The target is the lysozyme inhibitor LprI-like N-terminal domain-containing protein of Aurantimonas sp. 22II-16-19i, or possibly one domain of it: MRRRPLARLSIMVAIIASGFGLQVTPTLAAEPAASDVAALRTCLEGSDEAACIGTLSDPCQERPDGSTTMGIAACLQEEQEAWDVILNERYKDAMSDARATDERLPEMGIDPDAAETLRAAQRAWIAYRDAECQRLYVANSEGTIRSIVYASCLNEMTARRAIDLRPQEM

The starting design is a 63-residue minibinder: QDEYDEESFYEFLQELLIRLQKEGFNPFPNPTLEDAKKFASDPNKAALTRFVRRKFERKYGSQ

The predicted pose of the binder on its target:
């Protein structure tokens, strides 16, 4: 079973046709504030990266309407979107490194599949995250808590993947 | 040995469950401390329980 949840963006073709000078913020409600992403990057400079999970959604839940079921889920989704920015940046950097490795491997007599295996791993991870969080949503179908369980699952898994893709010093 | 007061964590979780009950959280019509402990041990709630635990530790762990 292959799923490619690509291109979720509701893109207006007319905007693209206007020559990219009109880069409407692609997701007004979902545009992660630059300050949100910067706050996560700053937290990630510390020694306990896993403690960063929840640091955006916690104060969000203290805002008006942030303490309801819908509000808590929205706060978690907002944090997950900020983690997704970091994840995509790190994945891009990891792919660049993998391609550089693949340029060196043939000289050592090794098959050059670093980029291919990284891409396959990322696609499998996306499919697993989406399926597992959906499973938890269904497993909690008897109450409105299911939305918070789902959003917690997505946020934690996205954050942990972003953390795991951190460049390692050699 | 009292690195985090587990009973205080379950009380914190109980408060969340009580608040969410007003919105139709039905398995616990009047969430008790024991209901919070059962919730926290349910593997289908583990992601949420971990989220709540991180929140608890941030709020109380530096005090």
């Amino acid at each position: 079973m292959r799923r490619r949840p690509l291109a979720r963006l509701s893109i207006m073709v007319a905007i693209i046709a206007s020559g990219f000078g009109l880069q409407v913020t692609p997701t007004l409600a979902a545009e992660p504030a630059a300050s949100d992403v910067a706050a996560l990057r700053t937290c990630l400079e510390g020694s306990d990266e896993a403690a960063c999970i929840g640091t955006l959604s916690d104060p969000c839940q203290e805002r008006p309407d942030g303490s309801t079921t819908m509000g808590i889920a929205a706060c978690l989704q907002e944090e997950q979107e900020a983690w997704d920015v970091i994840l995509n940046e790190r994945y891009k950097d990891a792919m660049s490194d993998a391609r550089a490795t693949d340029e060196r491997l043939p000289e050592m007599g090794i098959d050059p599949d670093a980029a291919e295996t990284l891409r396959a791993a990322q696609r499998a991870w996306i499919a697993y995250r989406d399926a597992e969080c959906q499973r938890l949503y269904v497993a909690n179908s008897e109450g409105t808590i299911r939305s918070i369980v789902y959003a917690s699952c997505l946020n934690e898994m996205t954050a942990r993947r972003a953390i795991d893709l951190r460049p390692q010093e050699m | 040995q009292d690195e985090y007061d587990e009973e205080s964590f379950y009380e914190f979780l109980q408060e969340l469950l009580i608040r969410l009950q007003k919105e139709g959280f039905n398995p616990f019509p009047n969430p008790t401390l024991e209901d919070a402990k059962k919730f926290a041990s349910d593997p289908n709630k583990a992601a949420l329980t971990r989220f709540v635990r991180r929140k608890f530790e941030r709020k109380y762990g530096s005090q």

The target's site is mostly helical. It offers hydrophobic side chains (I72, L76, L136, I145, I148, V149), polar ones (Q61, T68, T69, N140) and acidic ones (D58, E142, E156). All structures and outcomes here are computed predictions, and none comes from an experiment. Every mutation is in the binder and is made on the best design so far.

Binder R54, in helix 3, rests on target I53 and forms a salt bridge with E156, close to the like-charged R160. Does R54→L hold the target more firmly than the starting design does?

Prediction: No, less firmly. The design has no reliable modelled placement. Losing the salt bridge may matter, at least in this starting sequence.

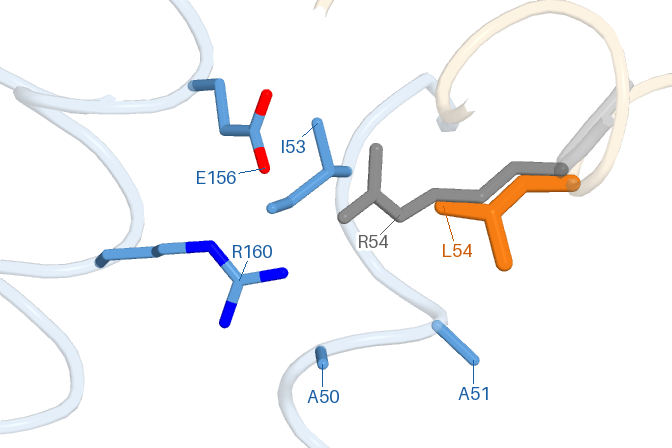
Binder R54→L near target I53, E156 and R160, with the old side chain gray, the new one orange and target residues blue. Each close-up shows one of several predicted models, with close polar atoms joined by dashes; a bond that most other predictions lack is treated as absent in the text.

Binder E23, in helix 1, contacts target T68 and hydrogen-bonds to T69, while binder F51, in helix 3, lies against target Q61 and L76. How would you characterise binding after E23→L with F51→L?

Prediction: Impaired. No dependable pose emerges. Leucine cannot make glutamate's side-chain hydrogen bonds, but either mutation could be responsible.

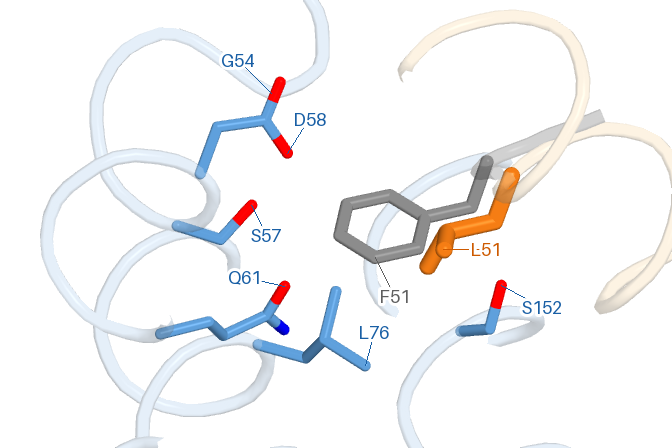
Binder F51→L among target D58, Q61, L76 and S152.

Binder R58, in helix 3, pairs with target D58, contacts G54 and T55, and hydrogen-bonds to the backbone of A51, I53 and G54. Would R58→Y be preferred over the starting design?

Prediction: No, the starting design binds better. Tyrosine's placement is uncertain, but it probably cannot replace a charged group that donates several hydrogen bonds at once.

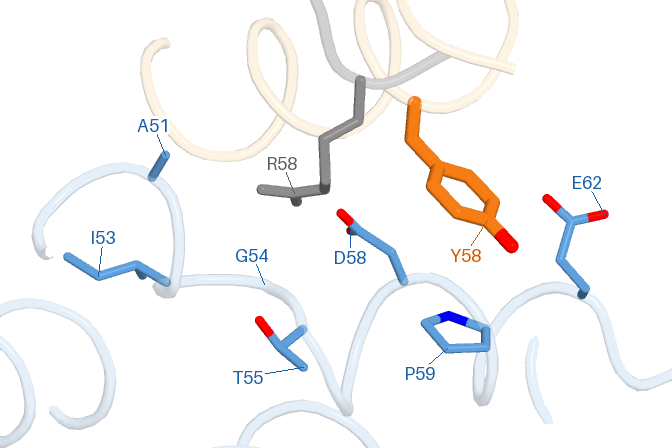
Binder R58→Y beside target A51, I53, G54 and D58.

Binder N44, in helix 3, hydrogen-bonds to target R135 and N140 and touches L136 and A139. True or false: N44→Y, together with R58→H at the salt bridge to target D58, loosens binding.

Prediction: True, by a large margin. With no trustworthy pose, the cause is unclear. Mostly uncharged histidine probably substitutes poorly for arginine, and tyrosine may add crowding.

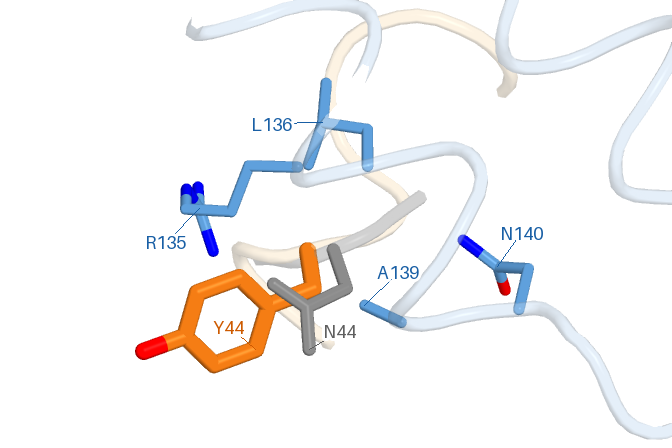
Binder N44→Y, laid onto the earlier design's pose, with target R135, L136, A139 and N140.

Binder L16, in helix 1, only grazes target I72. What is the effect of L16→H on binding?

Prediction: Negative. The modelled complex is uncertain, and so slight a contact explains little. A polar ring here might disturb the binder's own packing.

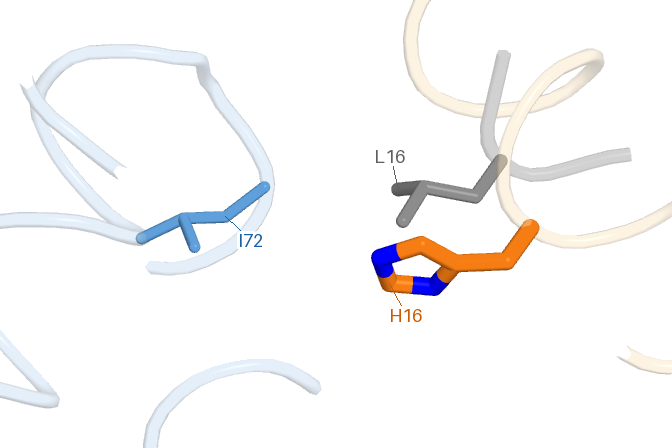
Binder L16→H next to target I72.

Binder A47, in helix 3, sits against target S152 and C153. Is A47→P worth pursuing?

Prediction: Yes, it binds far better and becomes the best design so far. Proline keeps both contacts and adds target L136, while binder F25 slips off target I145. The ring probably fills space that alanine leaves open, and its position early in the helix may make it tolerable.

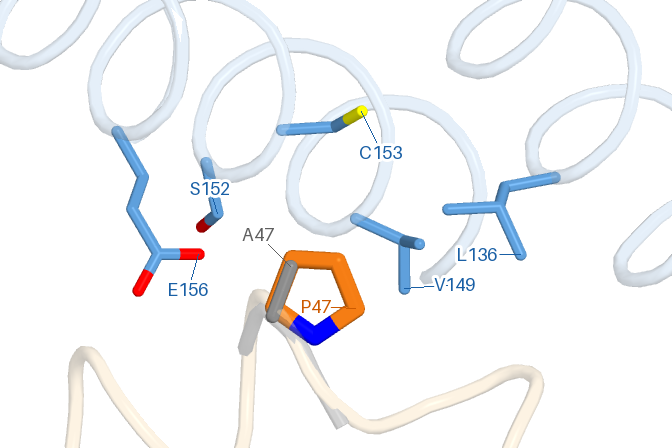
Binder A47→P against target L136, S152 and C153.

Binder G24, in a loop, brushes target T144, and binder R54 still meets target I53 and E156. I'm curious: does G24→A with R54→A hold the target more firmly than the best design so far?

Prediction: No, about as firmly, and the pair is not kept. Binder A24 makes no lasting contact, and A54 only skims target I53. The salt bridge looks dispensable here, perhaps because binder P47 now steadies the interface.

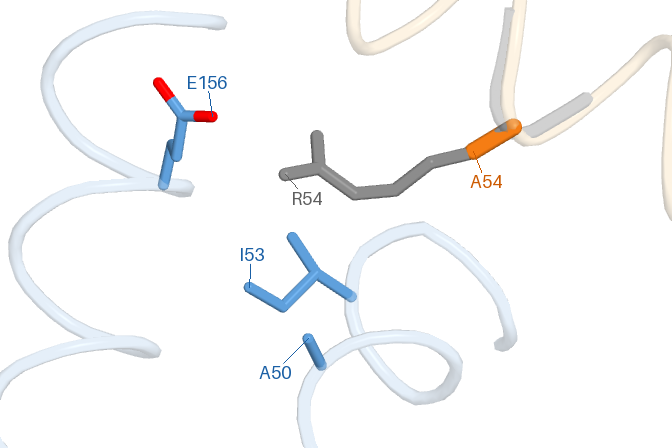
Binder R54→A near target A50, I53 and E156.

Binder P47 nestles against target L136, S152 and C153. Further along helix 3, binder K55 touches target D58 and hydrogen-bonds to Q61. How does binding fare with P47→L and K55→P?

Prediction: It is greatly impaired. No convincing pose is found. Leucine may be too large for the space, and a proline deep within a helix tends to break it, but the two effects cannot be separated.

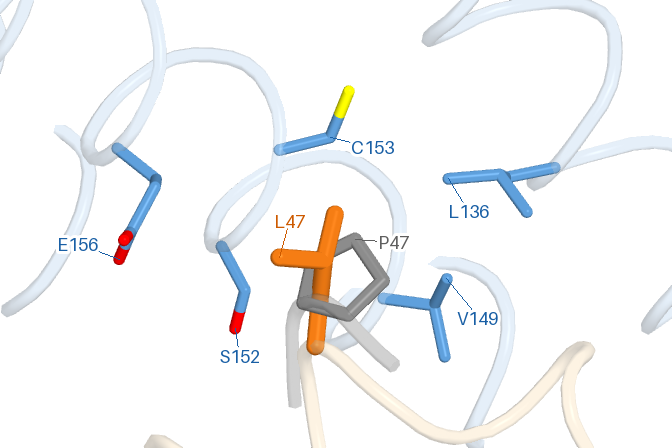
Binder P47→L with target L136, V149, S152 and C153.

Binder F25, in the loop, now only skirts target E142, G143 and T144, while binder F51 meets target Q61 and L76. Would F25→A with F51→M be preferred over the best design so far?

Prediction: Yes, it binds far better, and both mutations carry forward. Binder M51 keeps the contact with target L76, and binder A25 lightly touches target T144 and I145. Binder R54 gains packing against target E156, while binder R58 loses its hydrogen bond to target G54. Flexible methionine may fit more easily and alanine may let the loop settle, though neither is tested alone.

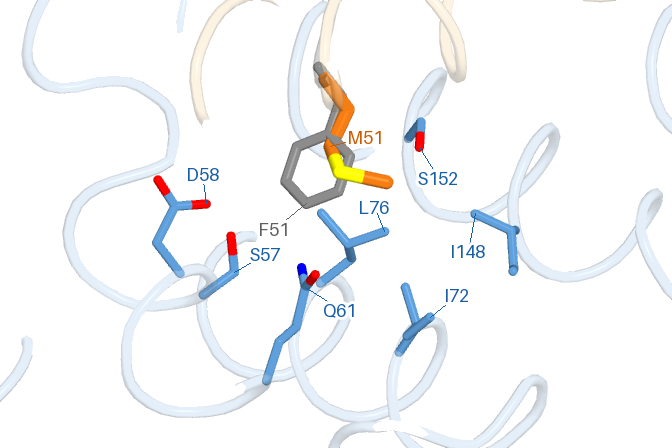
Binder F51→M among target Q61, I72, L76 and I148.

Binder S8, in helix 1, has no regular target contact, whereas binder N44 meets target R135, L136, A139 and N140. True or false: S8→G with N44→L binds less tightly than the best design so far.

Prediction: False; binding is roughly equal, and neither is kept. Leucine retains target A139 and the backbone-mediated bond to N140 but gives up R135 and L136. Binder L20 and N26 gain contact with target I145, and binder E23 loses packing against target T69. These gains and losses may cancel.

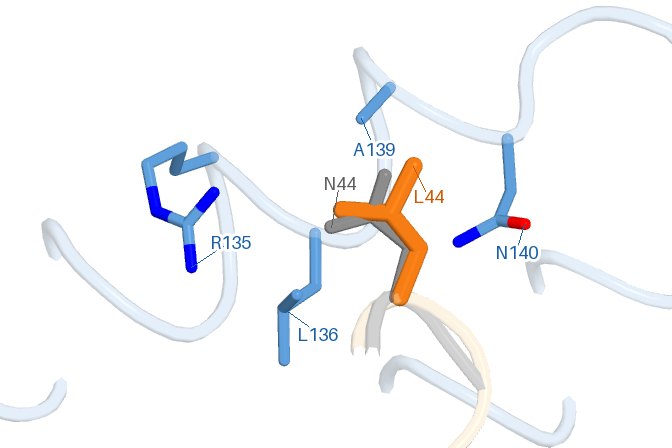
Binder N44→L beside target R135, L136, A139 and N140.

Binder L48, in helix 3, covers target I145, I148 and V149, and binder M51 touches target L76. Is L48→I with M51→F worth pursuing?

Prediction: No, it binds worse. Isoleucine keeps the same partners, but phenylalanine meets target I148 instead of L76, and binder E23 loses packing against target T69. This fits a preference for methionine at 51, although isoleucine's branching near the helix backbone could also be costly.

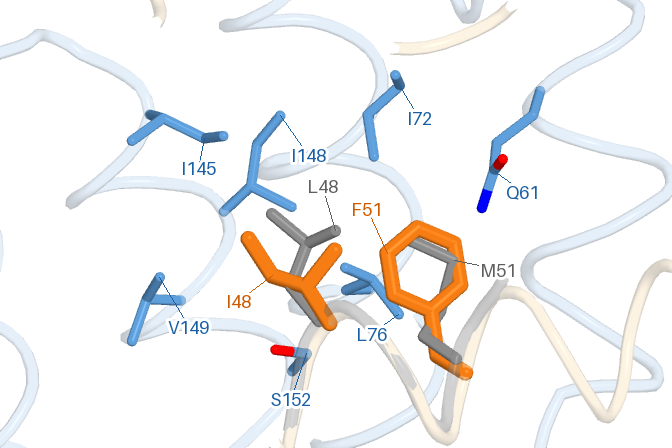
Binder L48→I and M51→F with target L76, I145, I148 and V149.

Binder L20, in helix 1, leans on target T69, and binder K55 meets target D58 and Q61. Does L20→I with K55→E leave the target more firmly bound than the best design so far does?

Prediction: No, less firmly. Binder I20 shifts to target I145 and I148, and binder E55 puts negative charge beside target D58. Binder M51 gains target I72, while binder R58 loses target T55. Charge repulsion is a plausible cause, though it is not isolated.

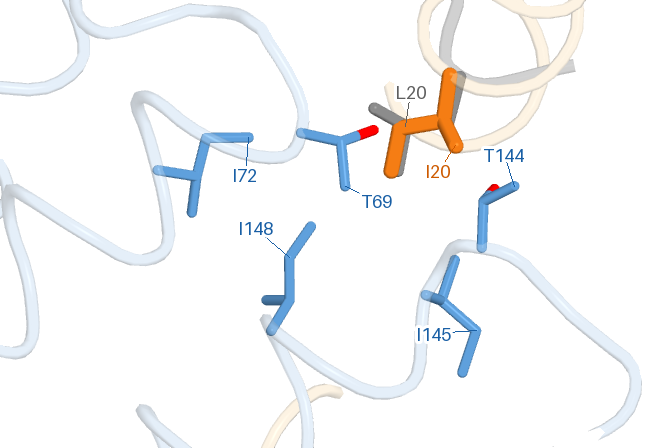
Binder L20→I near target T69, I145 and I148.

Binder N26, in the loop, makes only glancing contact with target I145. What is the effect of N26→T on binding?

Prediction: Positive. This becomes the best design so far. Threonine's own contact is just as faint, but binder L20 now reaches target I145 and binder P27 meets target E142. The benefit may be indirect, through the shape of the loop.

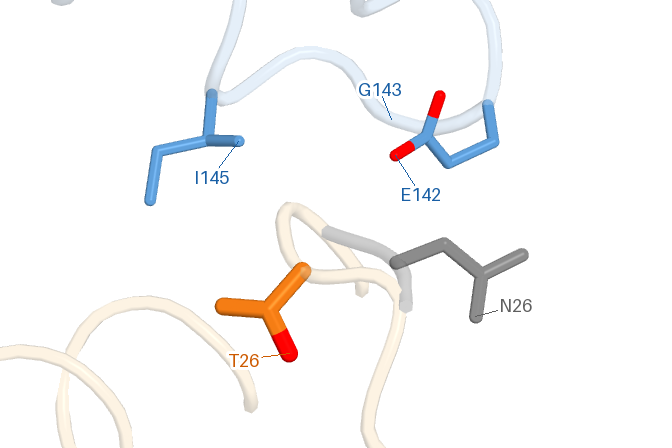
Binder N26→T beside target E142, G143 and I145.

Binder E23 contacts target T68 and hydrogen-bonds to both the backbone and side chain of T69, while binder R54 engages target I53 and E156. How would you describe binding after E23→Y with R54→V?

Prediction: Greatly impaired. Tyrosine still touches both threonines but loses the bonds to target T69, and valine loses the salt bridge. Binder R58 also drops its bond to target I53. New backbone hydrogen bonds from binder residues 23 to 25 to target T144 apparently do not compensate. Since alanine is tolerated at 54 in an earlier design, suspicion falls on the tyrosine, though valine also suits helices poorly.

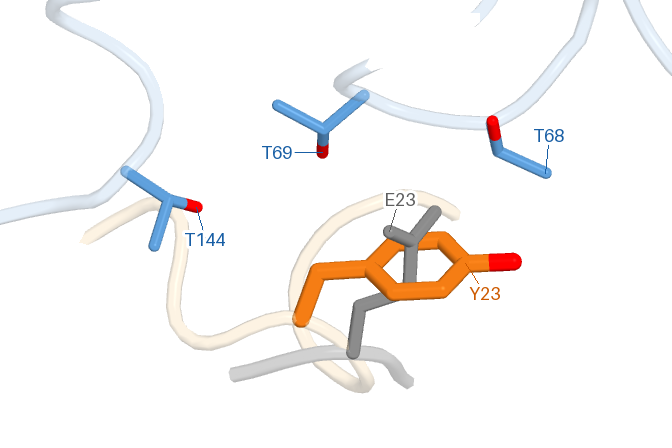
Binder E23→Y with target T68, T69 and T144.

Binder E23 hydrogen-bonds to target T69, and binder R58 holds target D58 and the backbone of A51 and I53. Would E23→Q with R58→Y be preferred for engaging the target?

Prediction: No, the best design so far binds far better. Glutamine preserves the hydrogen bonds to target T69, whereas tyrosine makes no stable contact. R58→Y also fares worse alone, so it is the likelier cause, but glutamine may contribute.

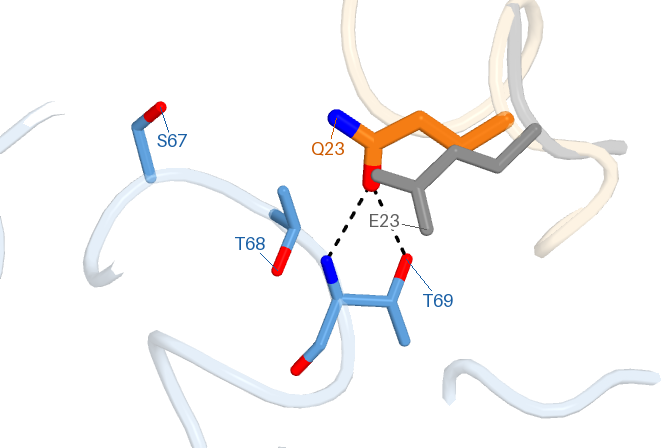
Binder E23→Q beside target S67, T68 and T69.

Binder F39, in helix 2, presses against target I145. True or false: F39→L binds less tightly than the best design so far.

Prediction: False; binding is about equal, and F39 stays. Leucine scarcely reaches target I145, suggesting that the ring's contact adds little where other binder residues already cover that side chain.

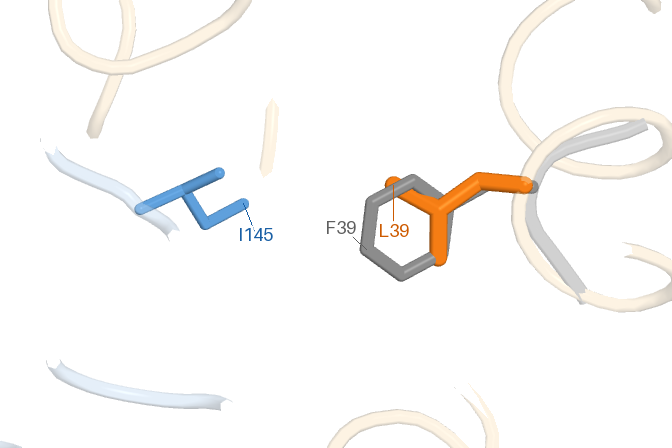
Binder F39→L next to target I145.

The best design overall carries F25→A, N26→T, A47→P and F51→M, has a confidently modelled interface, and is predicted to bind far better than the start: QDEYDEESFYEFLQELLIRLQKEGATPFPNPTLEDAKKFASDPNKAPLTRMVRRKFERKYGSQ

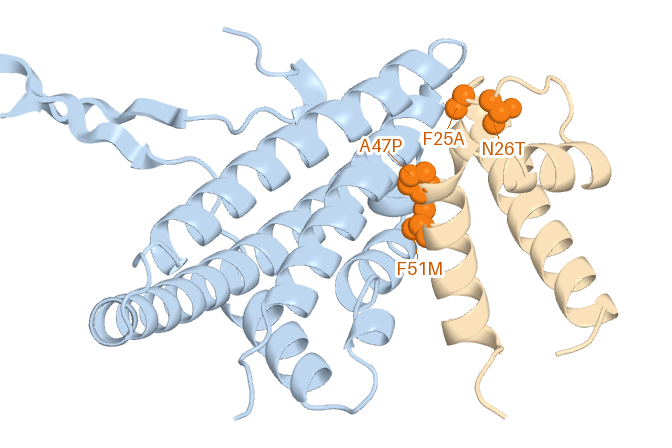
The whole final complex, with the target pale blue, the binder pale orange and the side chains that differ from the start as orange spheres.

What does this target want from a binder?

The predictions favor an interface carried mainly by helix 3, with a snug hydrophobic centre: proline at binder position 47 against target L136, S152 and C153, leucine at 48 against target I145, I148 and V149, and methionine at 51 against target L76. Proline has the clearest support, since its large gain comes from a single mutation. In the binder's loop, they favor threonine at 26 and a small alanine at 25, the latter tested only together with M51.

Around that centre, they favor keeping binder R58 for target D58 and the nearby backbone, binder E23 for hydrogen bonds to target T69, and binder K55 beside target D58 and Q61. The evidence for E23 and K55 comes only from paired mutations. Binder positions 39 and 44 appear to accept leucine, and 54 accepts alanine in a design with P47, although designs with leucine or valine at 54 fare worse.

The predictions argue against tyrosine at binder position 58 and histidine at 16. With less certainty, they also discourage histidine at 58, leucine or tyrosine at 23, leucine at 47, and an acid or a proline at 55.